# Swapping side chains on a minibinder for a viral activating protein

The surface this binder covers is a strand and its neighbouring loops on the anaerobic ribonucleoside-triphosphate reductase-activating protein from Straboviridae. All structures and binding changes here are a computational model's predictions, not observations.

Target sequence: MNFDRIYNMDVVNGKGIRVVLFVTGCNHKCDGCYNKSTWNPRNGKPYTEETENELIRLLSNPHVDGLTLTGGDPFYRTNHPVLLKLLQRVRNELPGKNVWVWTGYTLEALQSDTERCKLLPFIDVLIDGKYEKIYRLRNRFAVRTISD

Starting binder, 76 residues: NEVMRMFLRLLDRIREERPEYAEFADEAEEELRDAEERGESEDEIMEEVKRLIIVARSYGLFIRLFYEDGRLVLEF

Computed backbone of the complex, before any changes:
């Protein structure tokens, strides 16, 4: 898996103060996709154990409310297996941190996918392909809460 | 409204340094001034700024709003 950038102490990409991981790789060439430069999965930097350790360190800050996954698509075929491990680690080491995810997949498509569905129990808020388009329209925050 | 002043100054800098994004800057300023005329609160203006930052990405323009040393920072 590769990533484009990490934002620390961000207030844009979800509720509260976030650590944001921008992954690369996407199959969705939709109109209004705001991160076209991340569609190539080979763009960006290698995601390594050092990268994951840094994310955990940043998330450990008591002022940070949680993790946001965005960029290309967190559910792209090279991304979701690696991100499953990250989300498991966050749940185990930092259980108070919430998880927000932006994706071009619909929730229904993810629920039907035998591998990608494994991430859903770790996600508190999903902005899926249906609601991502609505989110870009003026005066709307459309979110799908998955938390239970 | 402090965040509105910060963002309007950022839009002026965008027009100066990155004139290819002037259309975004003009539209964003219009939307914020409309929100101010409607009497939107400081929190509502902040949410409008966050939405406009997301819109800027569709132009290929990356604007950051984040905390650094206890201060809110806005940069592009």

The binder's third helix lies against the target loops containing Val12 and Tyr34, while its first strand pairs with the target backbone at Met9 and Val11. Each trial alters the parent, meaning the best design so far. Swapped residues always belong to the binder.

## Trial 1: arginine in place of Ile54 and Glu68, glycine in place of Ser58

Q: On the third helix, Ile54 touches target Val12 and Tyr135, and Ser58 touches target Tyr34. Glu68, on the first strand, has no lasting contact. Would dropping this variant mean missing a better predicted binder?

A: Yes, it is predicted to bind better and becomes the parent. Arg54 hydrogen-bonds to the backbone of target Val12 and rests against Tyr34, while Gly58 forms a backbone hydrogen bond with Tyr34. Arg68 stays clear. The new bonds plausibly outweigh some lost packing, though no swap is tested alone.

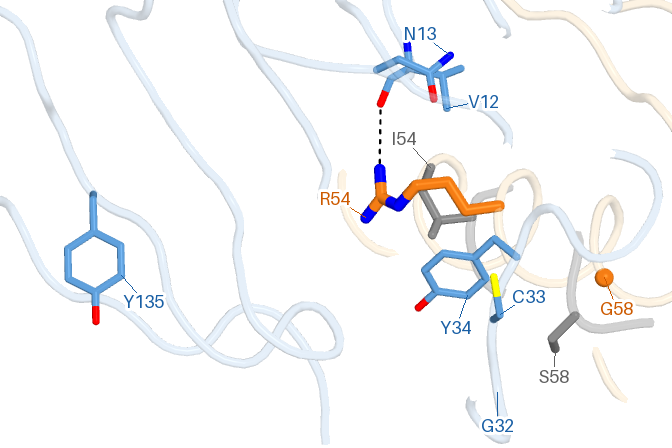
Arginine in place of Ile54 and glycine in place of Ser58, with old side chains gray, new ones orange, and target residues, including Val12 and Tyr34, blue. Throughout, dashed lines are the polar contacts of just the one model drawn; the description keeps to bonds found in a majority of the models.

## Trial 2: leucine in place of Arg54, proline in place of Arg64 and Phe66

Q: Arg54 holds the target's Val12 backbone. On the first strand, Arg64 contacts target Tyr7 and the Asn8 backbone, and Phe66 grazes that same stretch. Could you tell me whether predicted affinity rises or falls?

A: It falls steeply, and the model cannot place the binder reliably. Leucine's side chain cannot hydrogen-bond, and prolines, lacking a backbone NH, may disrupt the strand.

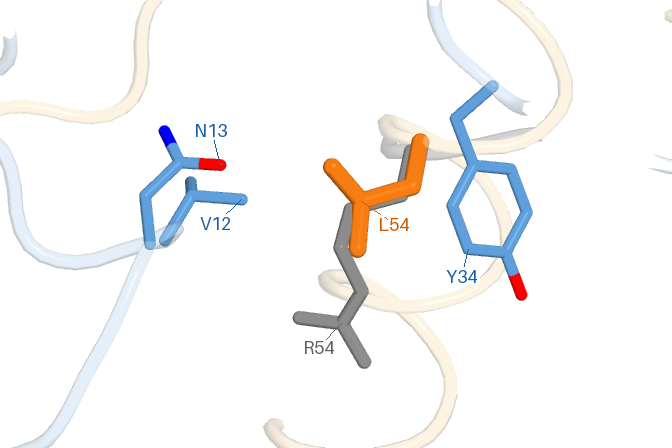
Leucine in place of Arg54, overlaid on the parent's pose near target Val12 and Tyr34.

## Trial 3: alanine in place of Arg54

Q: Arg54 reaches from the third helix to target Val12 and Tyr34. What does this swap do to modelled binding?

A: It severely impairs predicted binding, leaving no dependable pose. This lone swap shows that position 54 matters, probably because a methyl group replaces neither arginine's hydrogen bond nor its packing.

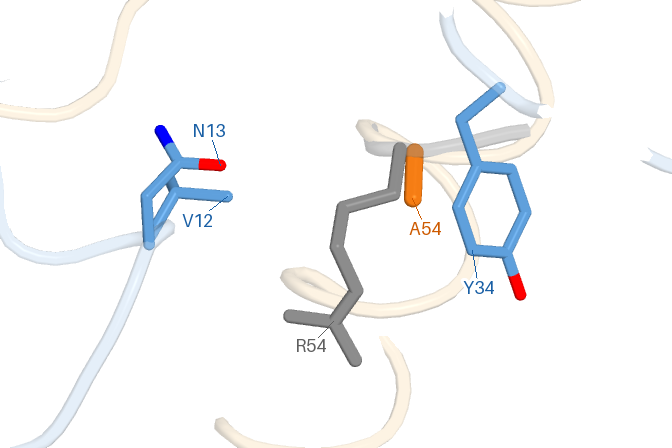
Alanine in place of Arg54, overlaid on the parent's pose near target Val12 and Tyr34.

## Trial 4: arginine in place of Met4, phenylalanine in place of Glu40, alanine in place of Val55

Q: Met4 (first helix) and Glu40 (a loop) are off the interface, while Val55 (third helix) touches target Tyr34. Would discarding this variant cost me a better predicted binder?

A: Yes, keep it: predicted binding improves, making it the parent. None of the new residues holds the target. Binder Leu65 regains packing on target Val12, while Arg54 leaves target Tyr34. These shifts do not clearly explain the gain.

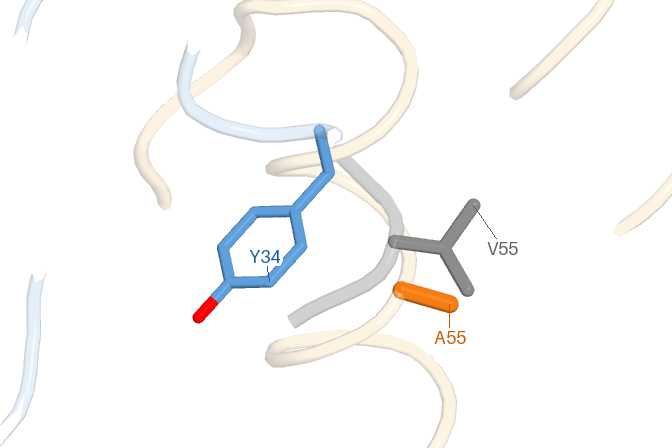
Alanine in place of Val55, beside target Tyr34.

## Trial 5: leucine in place of Met6, phenylalanine in place of Tyr21 and Met46

Q: Met6 (first helix), Tyr21 (a loop) and Met46 (third helix) have no lasting target contact. Does the variant gain or lose predicted affinity?

A: It loses predicted affinity, so the parent stays. Only Phe46 reaches the target, brushing Val11. The contacts offer no clear cause.

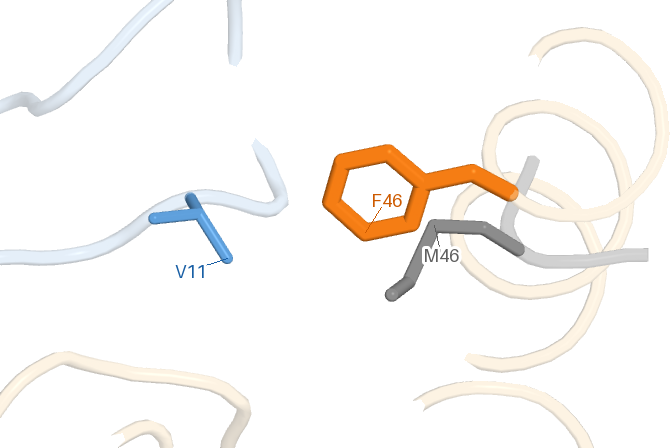
Phenylalanine in place of Met46, near target Val11.

## Trial 6: alanine in place of Ile53 and Arg54, lysine in place of Phe62

Q: Helix residues Ile53 and Arg54 grip target Val12, and loop residue Phe62 leans on target Arg5. How does modelled binding respond?

A: Predicted binding collapses, with no trustworthy pose. Alanine at 54 was already damaging alone. Trimming Ile53 and putting a positive lysine near target Arg5 may add to the harm.

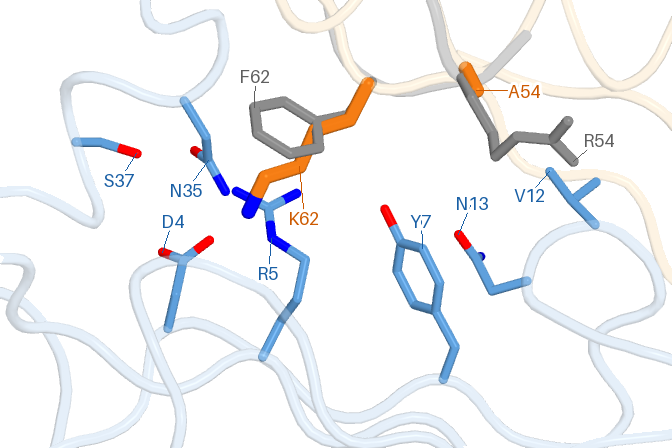
Alanine in place of Arg54 and lysine in place of Phe62, overlaid on the parent's pose near target Val12 and Arg5.

## Trial 7: arginine in place of Ala22

Q: Ala22, on the second helix, is off the interface. If I skip this swap, do I miss a better predicted binder?

A: No, it is predicted to bind about the same, and the parent stays. Arg22 also makes no lasting contact, which probably explains the indifference.

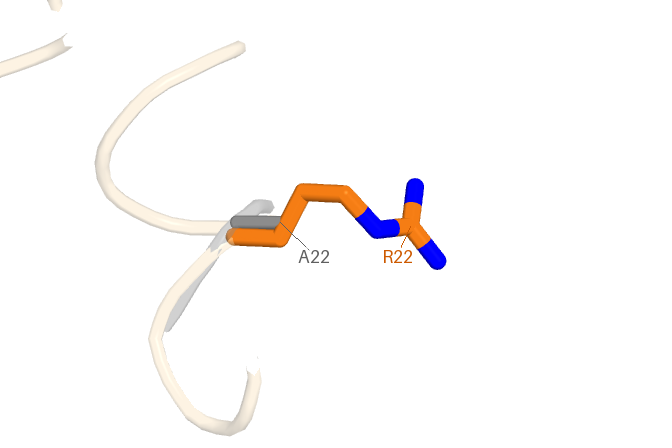
Arginine in place of Ala22, with no target residue close enough to draw.

## Trial 8: histidine in place of Arg54, serine in place of Phe62, arginine in place of Tyr67

Q: Arg54 holds target Val12, and Phe62 meets target Arg5. Strand residue Tyr67 pairs with target Met9 and covers Met9, Val11 and Ile17. Would you expect affinity to rise or fall?

A: Predicted affinity falls sharply, and no convincing pose emerges. Histidine may lack arginine's reach, serine offers little packing surface, and a charge probably suits the greasy Met9 patch poorly.

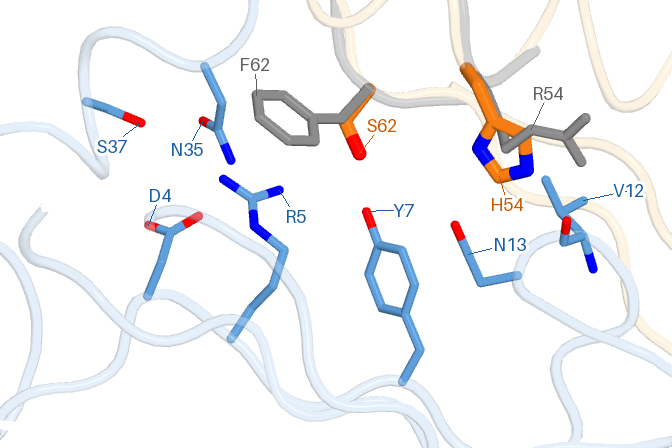
Histidine in place of Arg54 and serine in place of Phe62, overlaid on the parent's pose near target Val12 and Arg5.

## Trial 9: valine in place of Ile53, tyrosine in place of Phe62, glutamate in place of Leu72

Q: Ile53 touches target Val12, Phe62 touches target Arg5, and Leu72, on the second strand, skims target Val11. What happens to modelled binding?

A: Predicted binding is greatly impaired. Val53 and Tyr62 keep the old contacts, and Tyr62 even hydrogen-bonds to target Asn35, but Glu72 loses Val11. A charge in a nonpolar spot, or valine's smaller size, may be responsible.

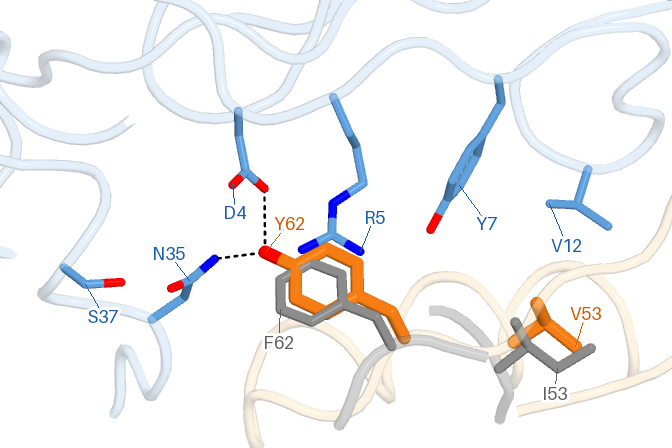
Tyrosine in place of Phe62 and valine in place of Ile53, near target Arg5, Asn35 and Val12.

## Trial 10: aspartate in place of Arg57, glutamine in place of Tyr67, tryptophan in place of Leu72

Q: Helix residue Arg57 hydrogen-bonds to target Asn13 and lies against Phe22 and Tyr34. Tyr67 covers the target's Met9 patch, and Leu72 skims target Val11. Would dropping this variant forfeit a better predicted binder?

A: No, drop it; predicted binding declines steeply. The binder shifts, and Asp57 forms a salt bridge with target Arg5, while Trp72 only grazes Val11. Gln67 loses the target, and binder Leu65 loses its backbone bond to Val11. The salt bridge apparently cannot repay the lost strand pairing and packing.

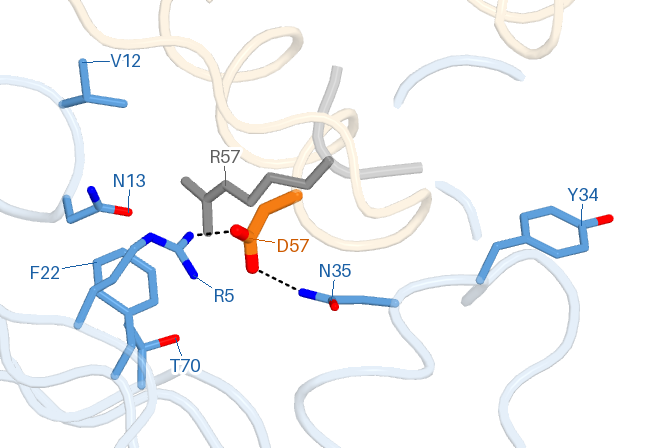
Aspartate in place of Arg57, near target Arg5, Asn13 and Phe22.

## Trial 11: valine in place of Ile53, lysine in place of Arg57, proline in place of Gly60

Q: Ile53 meets target Val12, Arg57 meets target Asn13, Phe22 and Tyr34, and loop residue Gly60 brushes target Tyr34. Is predicted affinity gained or lost?

A: Much predicted affinity is lost. Val53 and Lys57 keep the same partners and Pro60 has none, so the contacts explain little. Proline may strain a turn that needs glycine's flexibility.

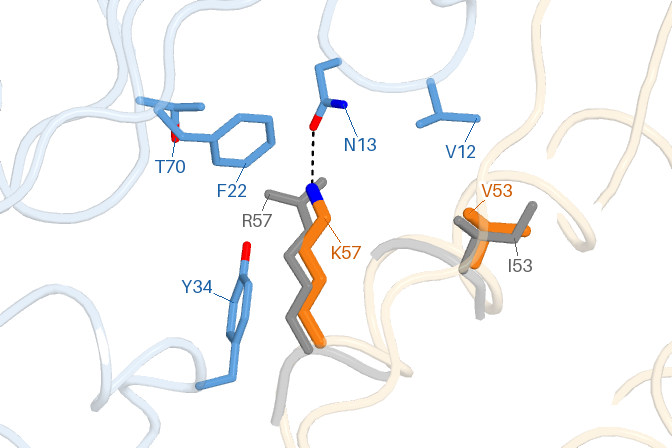
Lysine in place of Arg57 and valine in place of Ile53, near target Asn13, Phe22 and Val12.

## Trial 12: alanine in place of Leu10

Q: Leu10, on the first helix, has no lasting target contact. Can you explain what this swap does to modelled binding?

A: It enhances predicted binding and gives a new parent. Ala10 is also off the interface, so any effect is presumably indirect, perhaps through how the binder's helices settle together.

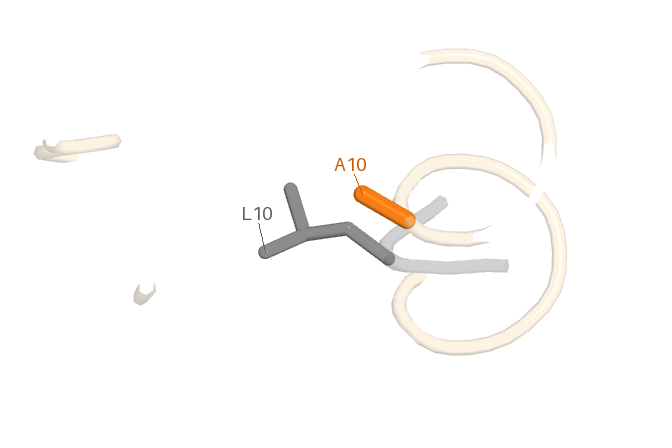
Alanine in place of Leu10, with no target residue close enough to draw.

## Trial 13: tyrosine in place of Gly58 and Phe66, phenylalanine in place of Leu72

Q: Gly58 now only brushes target Cys33 and Tyr34, while Phe66 and Leu72 graze the target around Val11. If I leave this variant out, do I miss a better predicted binder?

A: No, predicted binding is far weaker. Yet Tyr58 lies against target Tyr34 and Tyr135 and hydrogen-bonds to Glu132, Phe72 meets Val11, and Tyr66 changes little. Added contacts do not guarantee improvement; bulk at 58 may hinder the helix's close approach.

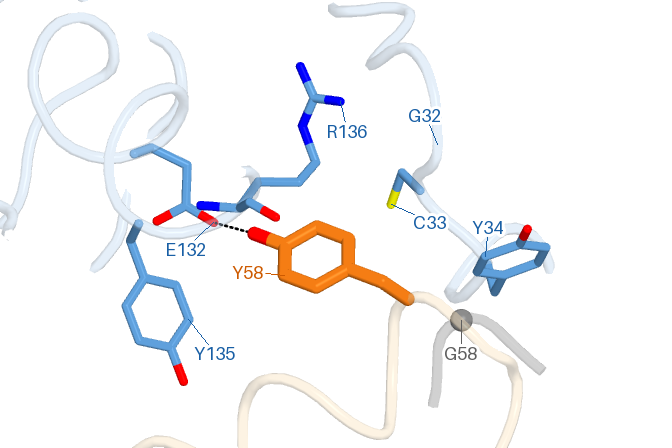
Tyrosine in place of Gly58, near target Tyr34, Glu132 and Tyr135.

## Trial 14: serine in place of Asn1, arginine in place of Asp34, isoleucine in place of Arg54

Q: Asn1 (the chain's start) and Asp34 (second helix) are off the interface. Arg54 bonds to the target's Val12 backbone and now also touches Trp102. Which way does predicted affinity move?

A: Predicted affinity drops a long way. Ser1 and Arg34 stay clear of the target. Ile54 still touches Val12 but lacks the hydrogen bond and the Trp102 contact, the likeliest cause.

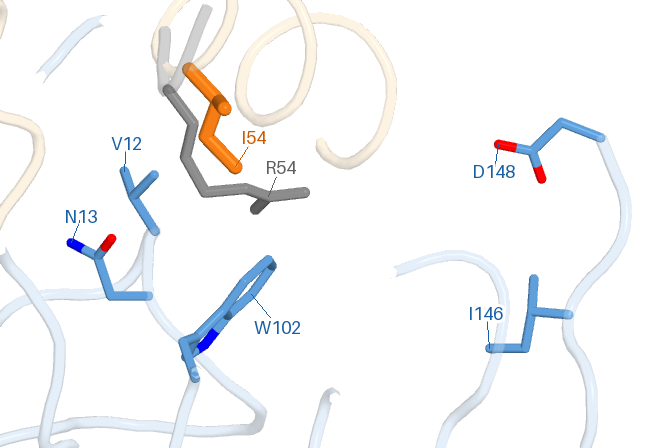
Isoleucine in place of Arg54, near target Val12 and Trp102.

## Trial 15: arginine in place of Lys50, lysine in place of Arg57, serine in place of Gly58

Q: Along the third helix, Lys50 bonds to the target's Val11 backbone and touches Val11 and Val12. Arg57 engages target Asn13, Phe22 and Tyr34, and Gly58 skims target Tyr34. What becomes of modelled binding?

A: Predicted binding is impaired. Arg50 adds a bond to the target's Gly14 backbone but gives up the valine packing. Lys57 loses Tyr34, which Ser58 merely grazes. The reduced packing may outweigh the new bond.

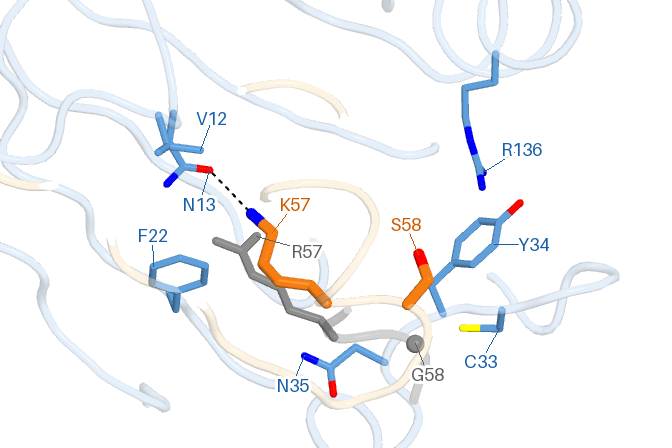
Lysine in place of Arg57 and serine in place of Gly58, near target Asn13, Phe22 and Tyr34.

## Trial 16: leucine in place of Ile53, isoleucine in place of Gly58, alanine in place of Phe66

Q: Ile53 rests on target Val12, Gly58 lies near target Cys33 and Tyr34, and Phe66 skims the target strand. Would setting this variant aside lose me a better predicted binder?

A: No, predicted binding is far worse, with no reliable placement. Branched isoleucine may crowd the target's Tyr34 loop, though the other swaps could share the blame.

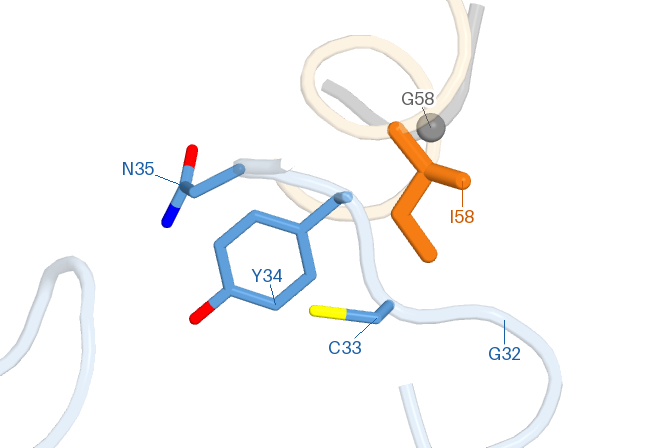
Isoleucine in place of Gly58, overlaid on the parent's pose near target Cys33 and Tyr34.

## Trial 17: tyrosine in place of Arg57, histidine in place of Arg64, tryptophan in place of Tyr67

Q: Arg57 engages target Asn13, Phe22 and Tyr34, Arg64 meets target Tyr7 and Asn8, and Tyr67 covers target Met9, Val11 and Ile17. Could you say whether predicted affinity is gained or lost?

A: It gains predicted affinity and becomes the parent. The pose shifts: Tyr57 keeps the Asn13 bond and Phe22 contact, trading target Tyr34 for Tyr7. His64 keeps its predecessor's partners and adds target Asp10, while Trp67 retains Met9 and Ile17. Binder Phe62 now reaches target Phe22, and Phe66 settles on target Met9. Rings probably suit this aromatic and greasy surface, though no swap can be credited individually.

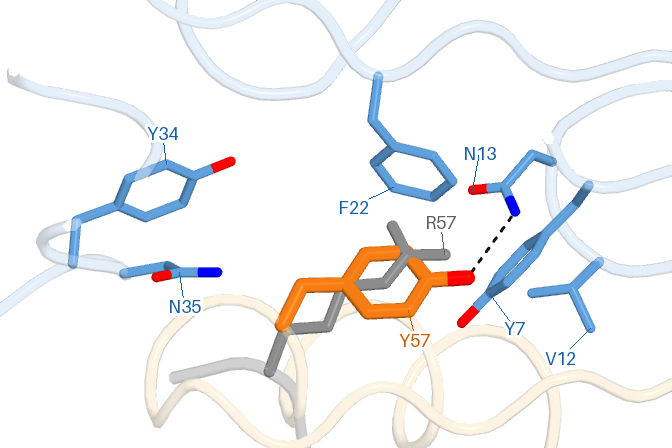
Tyrosine in place of Arg57, near target Tyr7, Asn13 and Phe22.

## What this target wants

The best design combines the swaps of trials 1, 4, 12 and 17. It is predicted to bind far better than the start, with a confidently modelled interface.

Final binder: NEVRRMFLRALDRIREERPEYAEFADEAEEELRDAEERGFSEDEIMEEVKRLIRAAYGYGLFIHLFWRDGRLVLEF

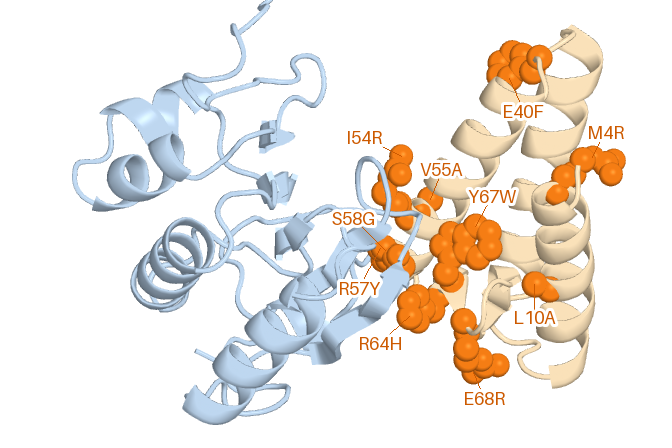
The final complex, with the target pale blue, the binder pale orange, and side chains that differ from the start as orange spheres.

The predictions favor a helix that grips the target's Val11–Asn13 loop. Binder Lys50 and Arg54 offer long hydrogen-bond donors to its backbone, Ile53 packs against target Val12, and Tyr57 combines a ring against target Tyr7 and Phe22 with a bond to Asn13. Arg54 has the firmest support, since every variant replacing it fares far worse.

They also favor intact backbone pairing through binder Leu65 and Trp67, with rings at 62, 64, 66 and 67 and a nonpolar residue at 72 covering the target from Arg5 to Val11.

Avoid shortening 54, enlarging Gly58, adding prolines to the binder's first strand or the loop before it, and placing charged or small polar side chains at 62, 67 or 72. Most of these warnings come from combined swaps, so they remain inferences about predicted binding.